A minibinder against phosphopantetheine adenylyltransferase, one substitution at a time

The starting design was an 82-residue minibinder that lay against phosphopantetheine adenylyltransferase from Methanosarcinaceae, making most of its contacts through its first helix and a few through its second. All structures and binding outcomes here were computed rather than measured.

Target sequence: MVKVVLGGTFEYLHAGHSRLIDKAFLILKESGGGCVHIGLTSDEMAGKKNHAVSEYSVRKNELEKYTAALIEKNGLSKDCCFISKLDDPIGPAAAGDYDYIVVSPETRKGAEKINQIRRDSGLKEIRICEVDFVMADDKIPISSTRIYNGEIDKNGRVQR

Starting binder sequence: NPAEEAADEAQNDFDAFLMAAFRGAIEYNRRQIREARRRGTLTGAVLRLYTNRIRRLEELQEEEERAAEERLAEQERRRRQQ

In silico complex, binder last:
Amino acid sequence: MVKVVLGGTFEYLHAGHSRLIDKAFLILKESGGGCVHIGLTSDEMAGKKNHAVSEYSVRKNELEKYTAALIEKNGLSKDCCFISKLDDPIGPAAAGDYDYIVVSPETRKGAEKINQIRRDSGLKEIRICEVDFVMADDKIPISSTRIYNGEIDKNGRVQR
Amino acid sequence: NPAEEAADEAQNDFDAFLMAAFRGAIEYNRRQIREARRRGTLTGAVLRLYTNRIRRLEELQEEEERAAEERLAEQERRRRQQ
């Protein structure tokens, strides 16, 4: 049974986020089952963005819809995904017993710092699984800000 | 610059996850002290081990908080220049 962790704000839930999540559930499928823990930023943490961000409950609901569809598609147990706040004292933070953390190239160094924290705490390191970025049609990375400003849709298609 | 903005967004989200990781690690070590005390296995050496880890984690947490604040300030400066 494998345990996979990832975290973020996930707004808007776009193709870049989907690649991370898809990889987490692919690891479960290839390992014969397990669980995915998603740490979702609180409204306070998310409020540091340069644009408005939906409330935690809205972001969680969209994430639950996406993961439910992915669980069904991959023939996984309906109980295999746990979404909780990152700032929850018992949330998916670094003290958990995880096998994999899924990251993008921009966040790989952050995962290396998490493993430093775990070493300093006497915890087992987590294997880092890096996925490639997702580019919009104009060859610029997809981002929540670009979607908010109406430049692209969540699949990276340029808008007029 | 949209490419820099996308990288900044990813970094900012992961900074939040990193801060949660520090809190979890500190609480884990505090729990080890409590459990050792409950079991009667809390020696001076064991107590020093965990308290030294907690102190080091708190120092690293402060350092990373400053670094994250500096990154946000730099991001805002670049935005103002655009």
């Amino acid at each position: 049974m494998v345990k996979v962790v990832l975290g973020g704000t996930f707004e808007y839930l776009h193709a870049g986020h989907s690649r991370l999540i898809d990889k987490a559930f692919l690891i479960l499928k290839e390992s014969g089952g397990g669980c995915v823990h998603i740490g979702l930023t609180s409204d306070e943490m998310a409020g540091k963005k340069n644009h408005a961000v939906s409330e935690y409950s809205v972001r969680k609901n969209e994430l639950e819809k996406y993961t439910a569809a992915l669980i069904e598609k991959n023939g996984l147990s309906k109980d295999c995904c746990f979404i909780s706040k990152l700032d929850d004292p018992i949330g998916p933070a670094a003290a958990g017993d995880y096998d994999y953390i899924v990251v993008s190239p921009e966040t790989r160094k952050g995962a290396e710092k998490i493993n430093q924290i775990r070493r300093d705490s006497g915890l087992k390191e987590i294997r880092i699984c890096e996925v490639d970025f997702v580019m919009a049609d104009d060859k610029i990375p997809i981002s929540s800000t670009r979607i908010y400003n109406g430049e692209i849709d969540k699949n990276g298609r340029v808008q007029r | 610059n949209p490419a820099e903005e996308a990288a900044d967004e990813a970094q900012n989200d992961f900074d939040a996850f990193l801060m949660a990781a520090f809190r979890g690690a500190i609480e884990y070590n505090r729990r080890q002290i409590r459990e050792a005390r409950r079991r009667g296995t809390l020696t001076g050496a064991v107590l020093r081990l965990y308290t030294n880890r907690i102190r080091r984690l708190e120092e690293l947490q402060e350092e990373e908080e400053r670094a994250a604040e500096e990154r946000l300030a730099e991001q805002e400066r670049r935005r103002r220049q655009q």

On the binder's first helix, E9 and D13 made polar contacts, while F14, F17, L18, A21 and F22 formed a nonpolar face against target residues including L86, I101, I114 and I117. The second helix reached the target's K113, D120 and S121. Each trial made one substitution in the baseline, meaning the best design up to then.

The first trial was E64M, on the binder's second helix, where the glutamate formed a salt bridge with the target's K113. The variant looked like a worse binder than the baseline in the prediction. Methionine only grazed K113, and losing the charge pair probably explained the decline.

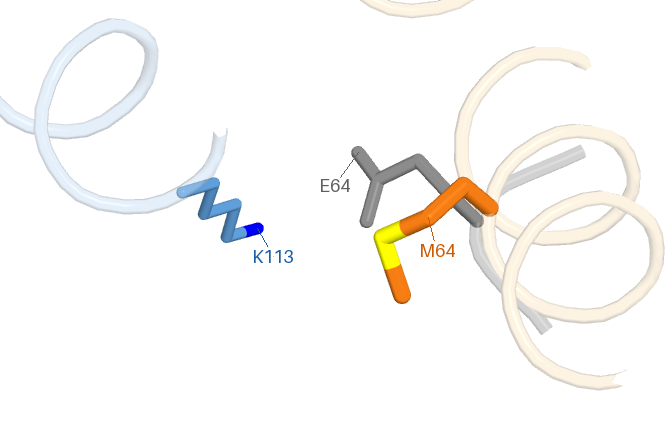
E64M beside the target's K113, with the old side chain in gray, the new one in orange and target residues in blue. Each close-up shows one of several predicted models, with close polar atoms joined by dashes; the discussion ignores those that don't recur across predictions.

Next came L18W, at a leucine that rested against the target's K113 and I114. This binder was predicted to engage the target far less tightly than the baseline. Tryptophan added a contact with I117, but the binder's F14 lost the target's I101, and its R23 lost D87. The large ring may have propped the helix out of its seat.

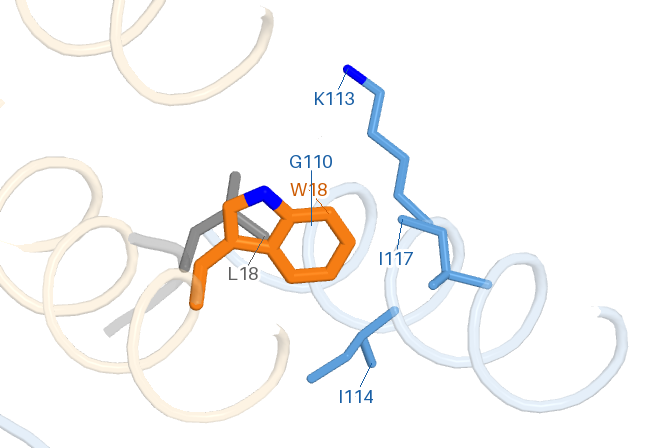
L18W with the target's G110, K113, I114 and I117.

R79M replaced an arginine near the binder's C-terminus that touched N50 in a target loop. With methionine introduced, predicted binding stayed about the same. The new side chain hardly reached N50, suggesting that this outlying contact contributed little.

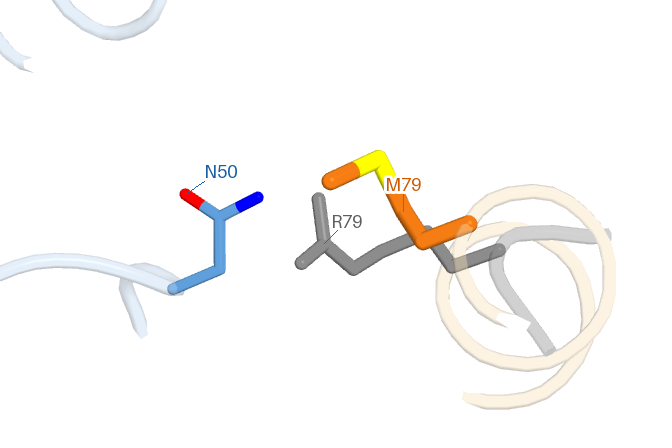
R79M beside the target's N50.

F22M changed a first-helix phenylalanine that lay against the target's I117. Applied to the baseline, it was computed to be roughly neutral for binding. Methionine kept that contact, and the binder's L60 also met I117, so a flexible nonpolar chain seemed to serve as well as a ring.

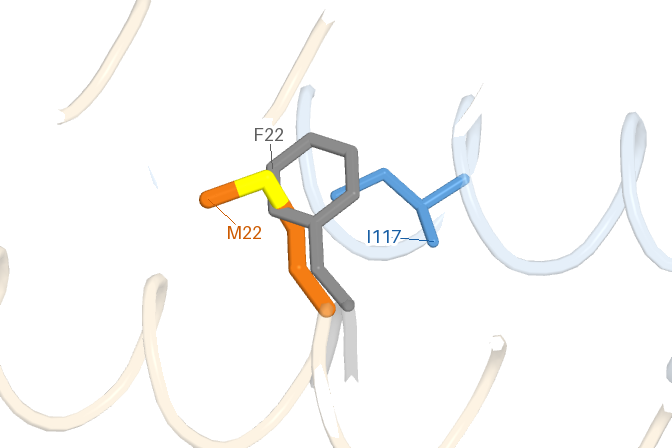
F22M beside the target's I117.

P2A altered the start of the first helix, where proline touched the target's I140. The modelled strength of the interaction persisted essentially unchanged. Alanine still touched I140, and this modest contact apparently did not need the proline ring.

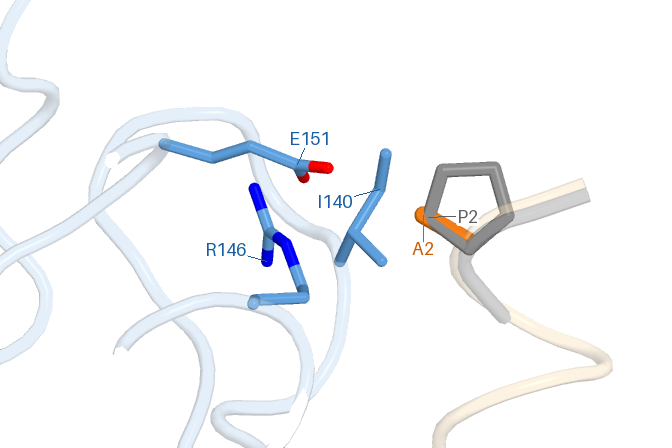
P2A with the target's I140, R146 and E151.

R56K exchanged a second-helix arginine that formed a salt bridge with the target's D120. Predicted binding held steady. Lysine made the same bridge, consistent with either positive side chain suiting the aspartate.

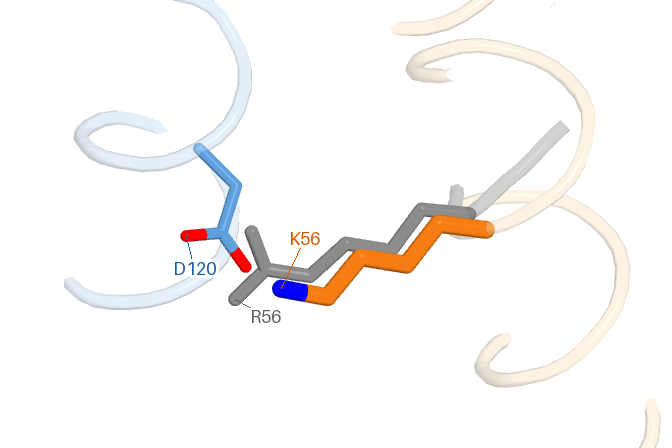
R56K beside the target's D120.

Y28L replaced a tyrosine in contact with the target's A95 and L123. In the prediction, the variant looked neither better nor worse than the baseline. Leucine retained L123 and gave up A95, so the ring's extra reach was probably dispensable.

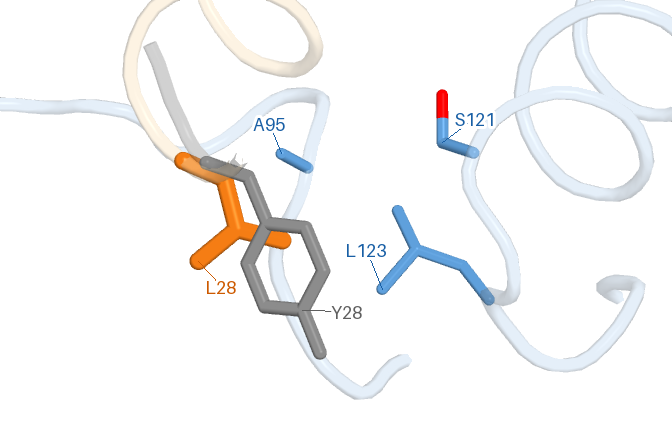
Y28L with the target's A95, S121 and L123.

R53E reversed the charge of an arginine that leaned on the target's S121 and hydrogen-bonded to its backbone. The resulting binder was expected to hold the target less tightly than the baseline. Glutamate made a hydrogen bond to S121, but the backbone bond and the packing were gone, and the binder's A16 lost the target's M45. A negative charge near the target's D120 may also have been unwelcome.

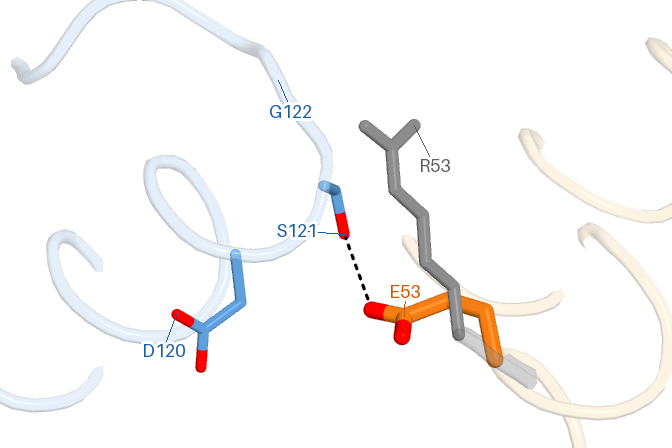
R53E with the target's D120, S121 and G122.

A7F enlarged a first-helix alanine that just brushed the target's E106. With phenylalanine there, computed binding remained about level. The ring lay against E106 and F133, and the binder's A10 also reached F133. These added contacts did not explain the flat result, and none of the substitutions tried to this point was carried forward.

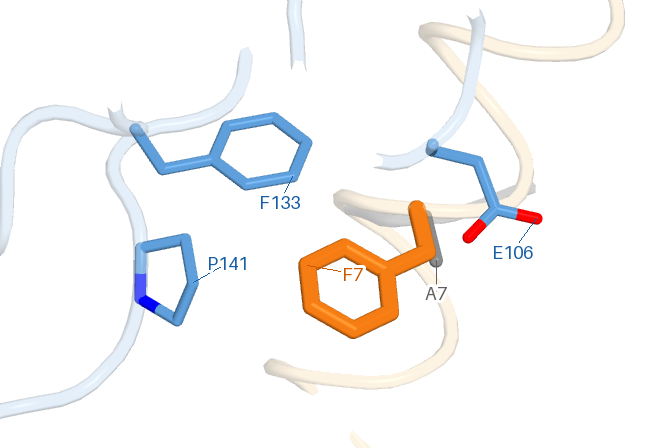
A7F with the target's E106, F133 and P141.

A16P changed a mid-helix alanine that touched the target's M45. Applied to the baseline, it favored binding in the prediction, and the variant became the new baseline. Proline contacted both T41 and M45, although the binder's D13 lost its packing against the target's G8 and T9 and its hydrogen bond to the T9 backbone. Proline usually strains a helix because it lacks a backbone amide hydrogen, but here a snugger fit of its ring may have outweighed the costs.

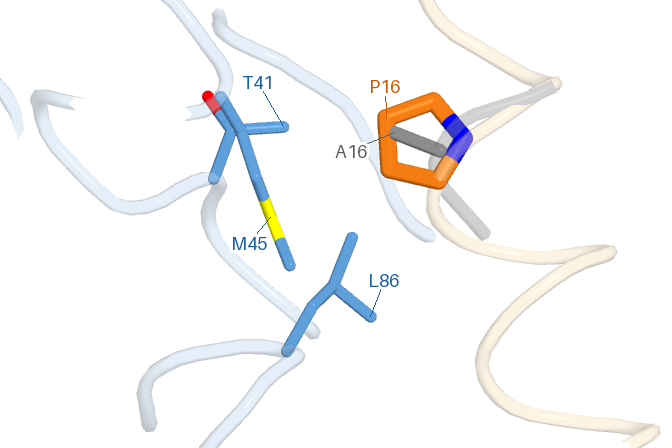
A16P with the target's T41, M45 and L86.

L60F was then tried alongside P16, at a second-helix leucine with no consistent target contact. The interaction was predicted to strengthen, and F60 was carried forward. Phenylalanine settled against the target's Q116 and I117, and the binder's E64 gained packing against K113. The larger side chain probably spanned a gap that leucine had left, burying more nonpolar surface.

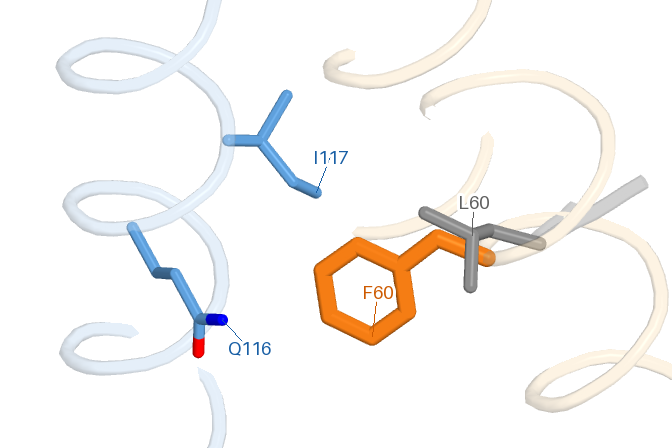
L60F with the target's Q116 and I117.

R79S shortened the arginine that touched the target's N50. When it was introduced into the baseline, now carrying P16 and F60, predicted binding held steady, and it was not kept. Serine made no lasting target contact, which, like the methionine result, suggested that N50 offered little grip.

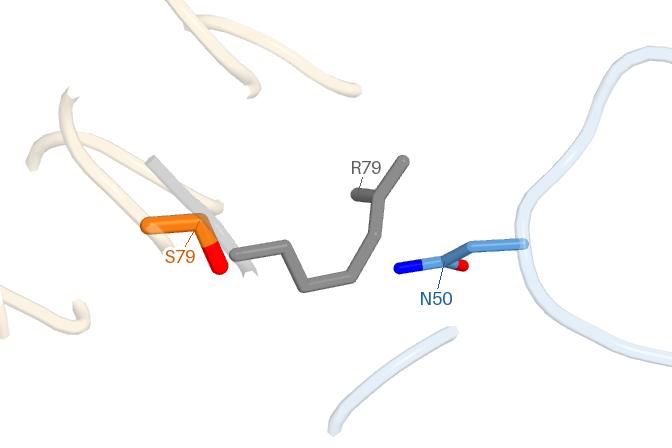
R79S beside the target's N50.

L57M replaced a second-helix leucine that rested on the target's I117 in this baseline. The variant looked about equal to the baseline as a predicted binder, so leucine stayed. Methionine touched D120 as well as I117, but a nonpolar chain probably had little to gain from a charged aspartate.

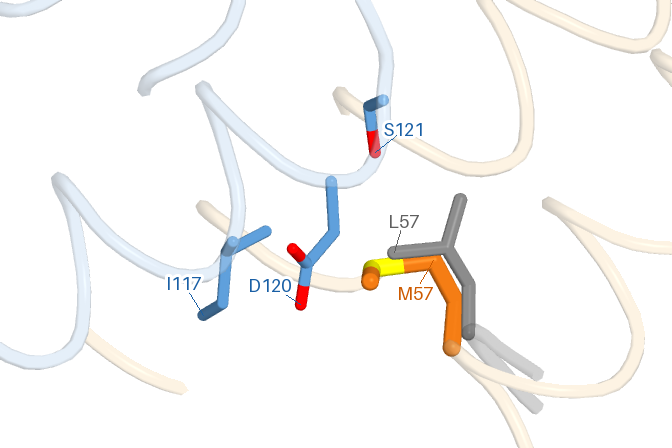
L57M with the target's I117, D120 and S121.

F17S changed a first-helix phenylalanine that by now contacted the target's V5, L6, G7, L86 and I114. The binder bearing it was predicted to engage the target far less tightly and was set aside. The pose shifted, with serine touching L6 and I101 and hydrogen-bonding to the G7 backbone. The binder's L18 gained the target's G110, but its E9, A10 and P16 lost contacts with S143, E106 and M45, respectively. A small polar side chain probably could not anchor the helix in this hydrophobic pocket.

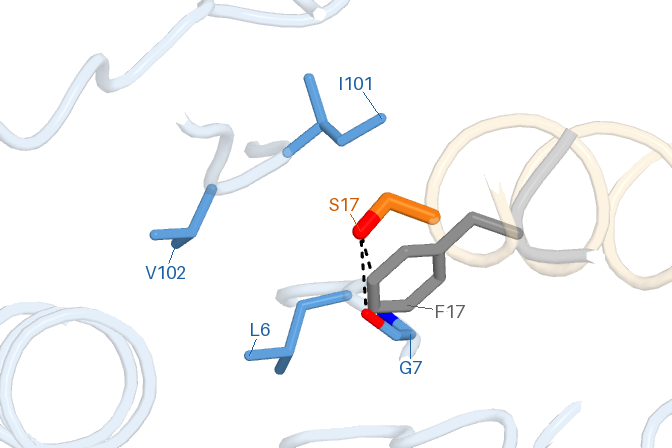
F17S, with the old binder laid onto the new pose, and the target's L6, G7, I101 and V102.

A21K was made one helical turn along, where alanine sat against the target's I114. With lysine introduced, predicted binding weakened greatly, and the baseline stood. The variant could not be placed on the target reliably, so its contacts were unknown. A long, charged side chain most likely had no room in a close nonpolar junction.

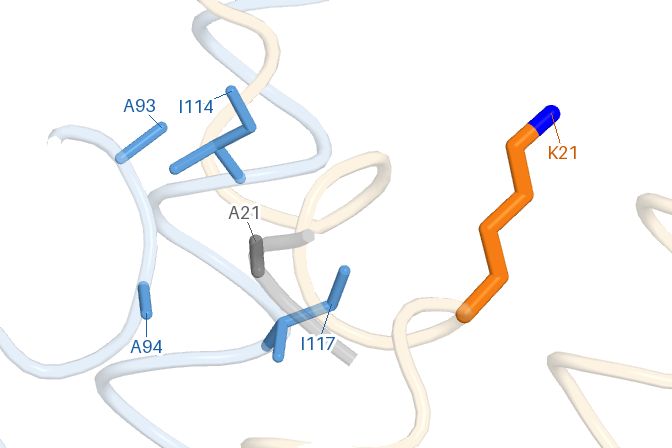
A21K, laid onto the earlier design's pose, with the target's A93, A94, I114 and I117.

F17L returned to the phenylalanine lodged among the target's V5, L6, G7, L86 and I114. Applied to the baseline, it was predicted to favor binding, and it was kept. Leucine held L86 and I114 while giving up V5, L6 and G7. Together with the serine result, this suggested that the pocket needed a substantial nonpolar side chain but accommodated leucine more comfortably than a ring.

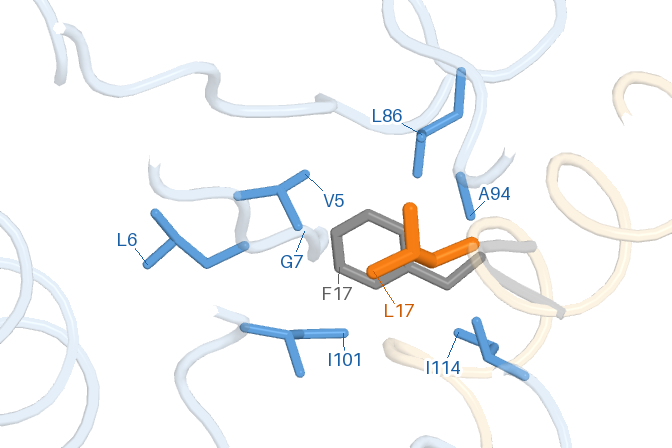
F17L with the target's V5, L6, G7, L86, A94, I101 and I114.

The best design overall thus combined A16P, F17L and L60F. It was predicted to bind far better than the starting design, and its interface was modelled with confidence.

Final binder sequence: NPAEEAADEAQNDFDPLLMAAFRGAIEYNRRQIREARRRGTLTGAVLRLYTNRIRRLEEFQEEEERAAEERLAEQERRRRQQ

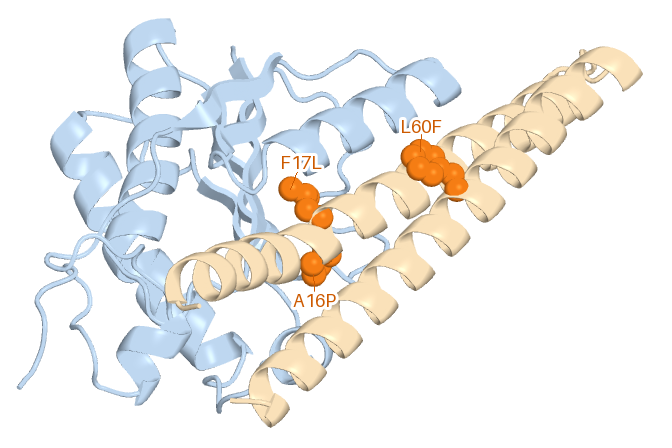
The final complex, with the target in pale blue, the binder in pale orange and the side chains that differ from the start as orange spheres.

For this target, the predictions favored a closely fitted nonpolar face against L86 and the helix bearing I114 and I117. On the binder, that meant leucine at 17 and 18, a small alanine at 21, proline at 16 against the target's T41 and M45, and phenylalanine at 60 over Q116 and I117. Phenylalanine and methionine served equally at 22. The binder's F14, E9 and D13 also remained in the interface, though their importance was never tested.

Around that core, the predictions favored glutamate at binder position 64 for the target's K113 and arginine at 53 for the S121 backbone, while either arginine or lysine at 56 suited D120. Binder positions 2, 7, 28, 57 and 79 tolerated the changes tried. The predictions argued against a bulky ring at 18, a small polar residue at 17, a long charged one at 21, removing the charge at 64 and reversing it at 53.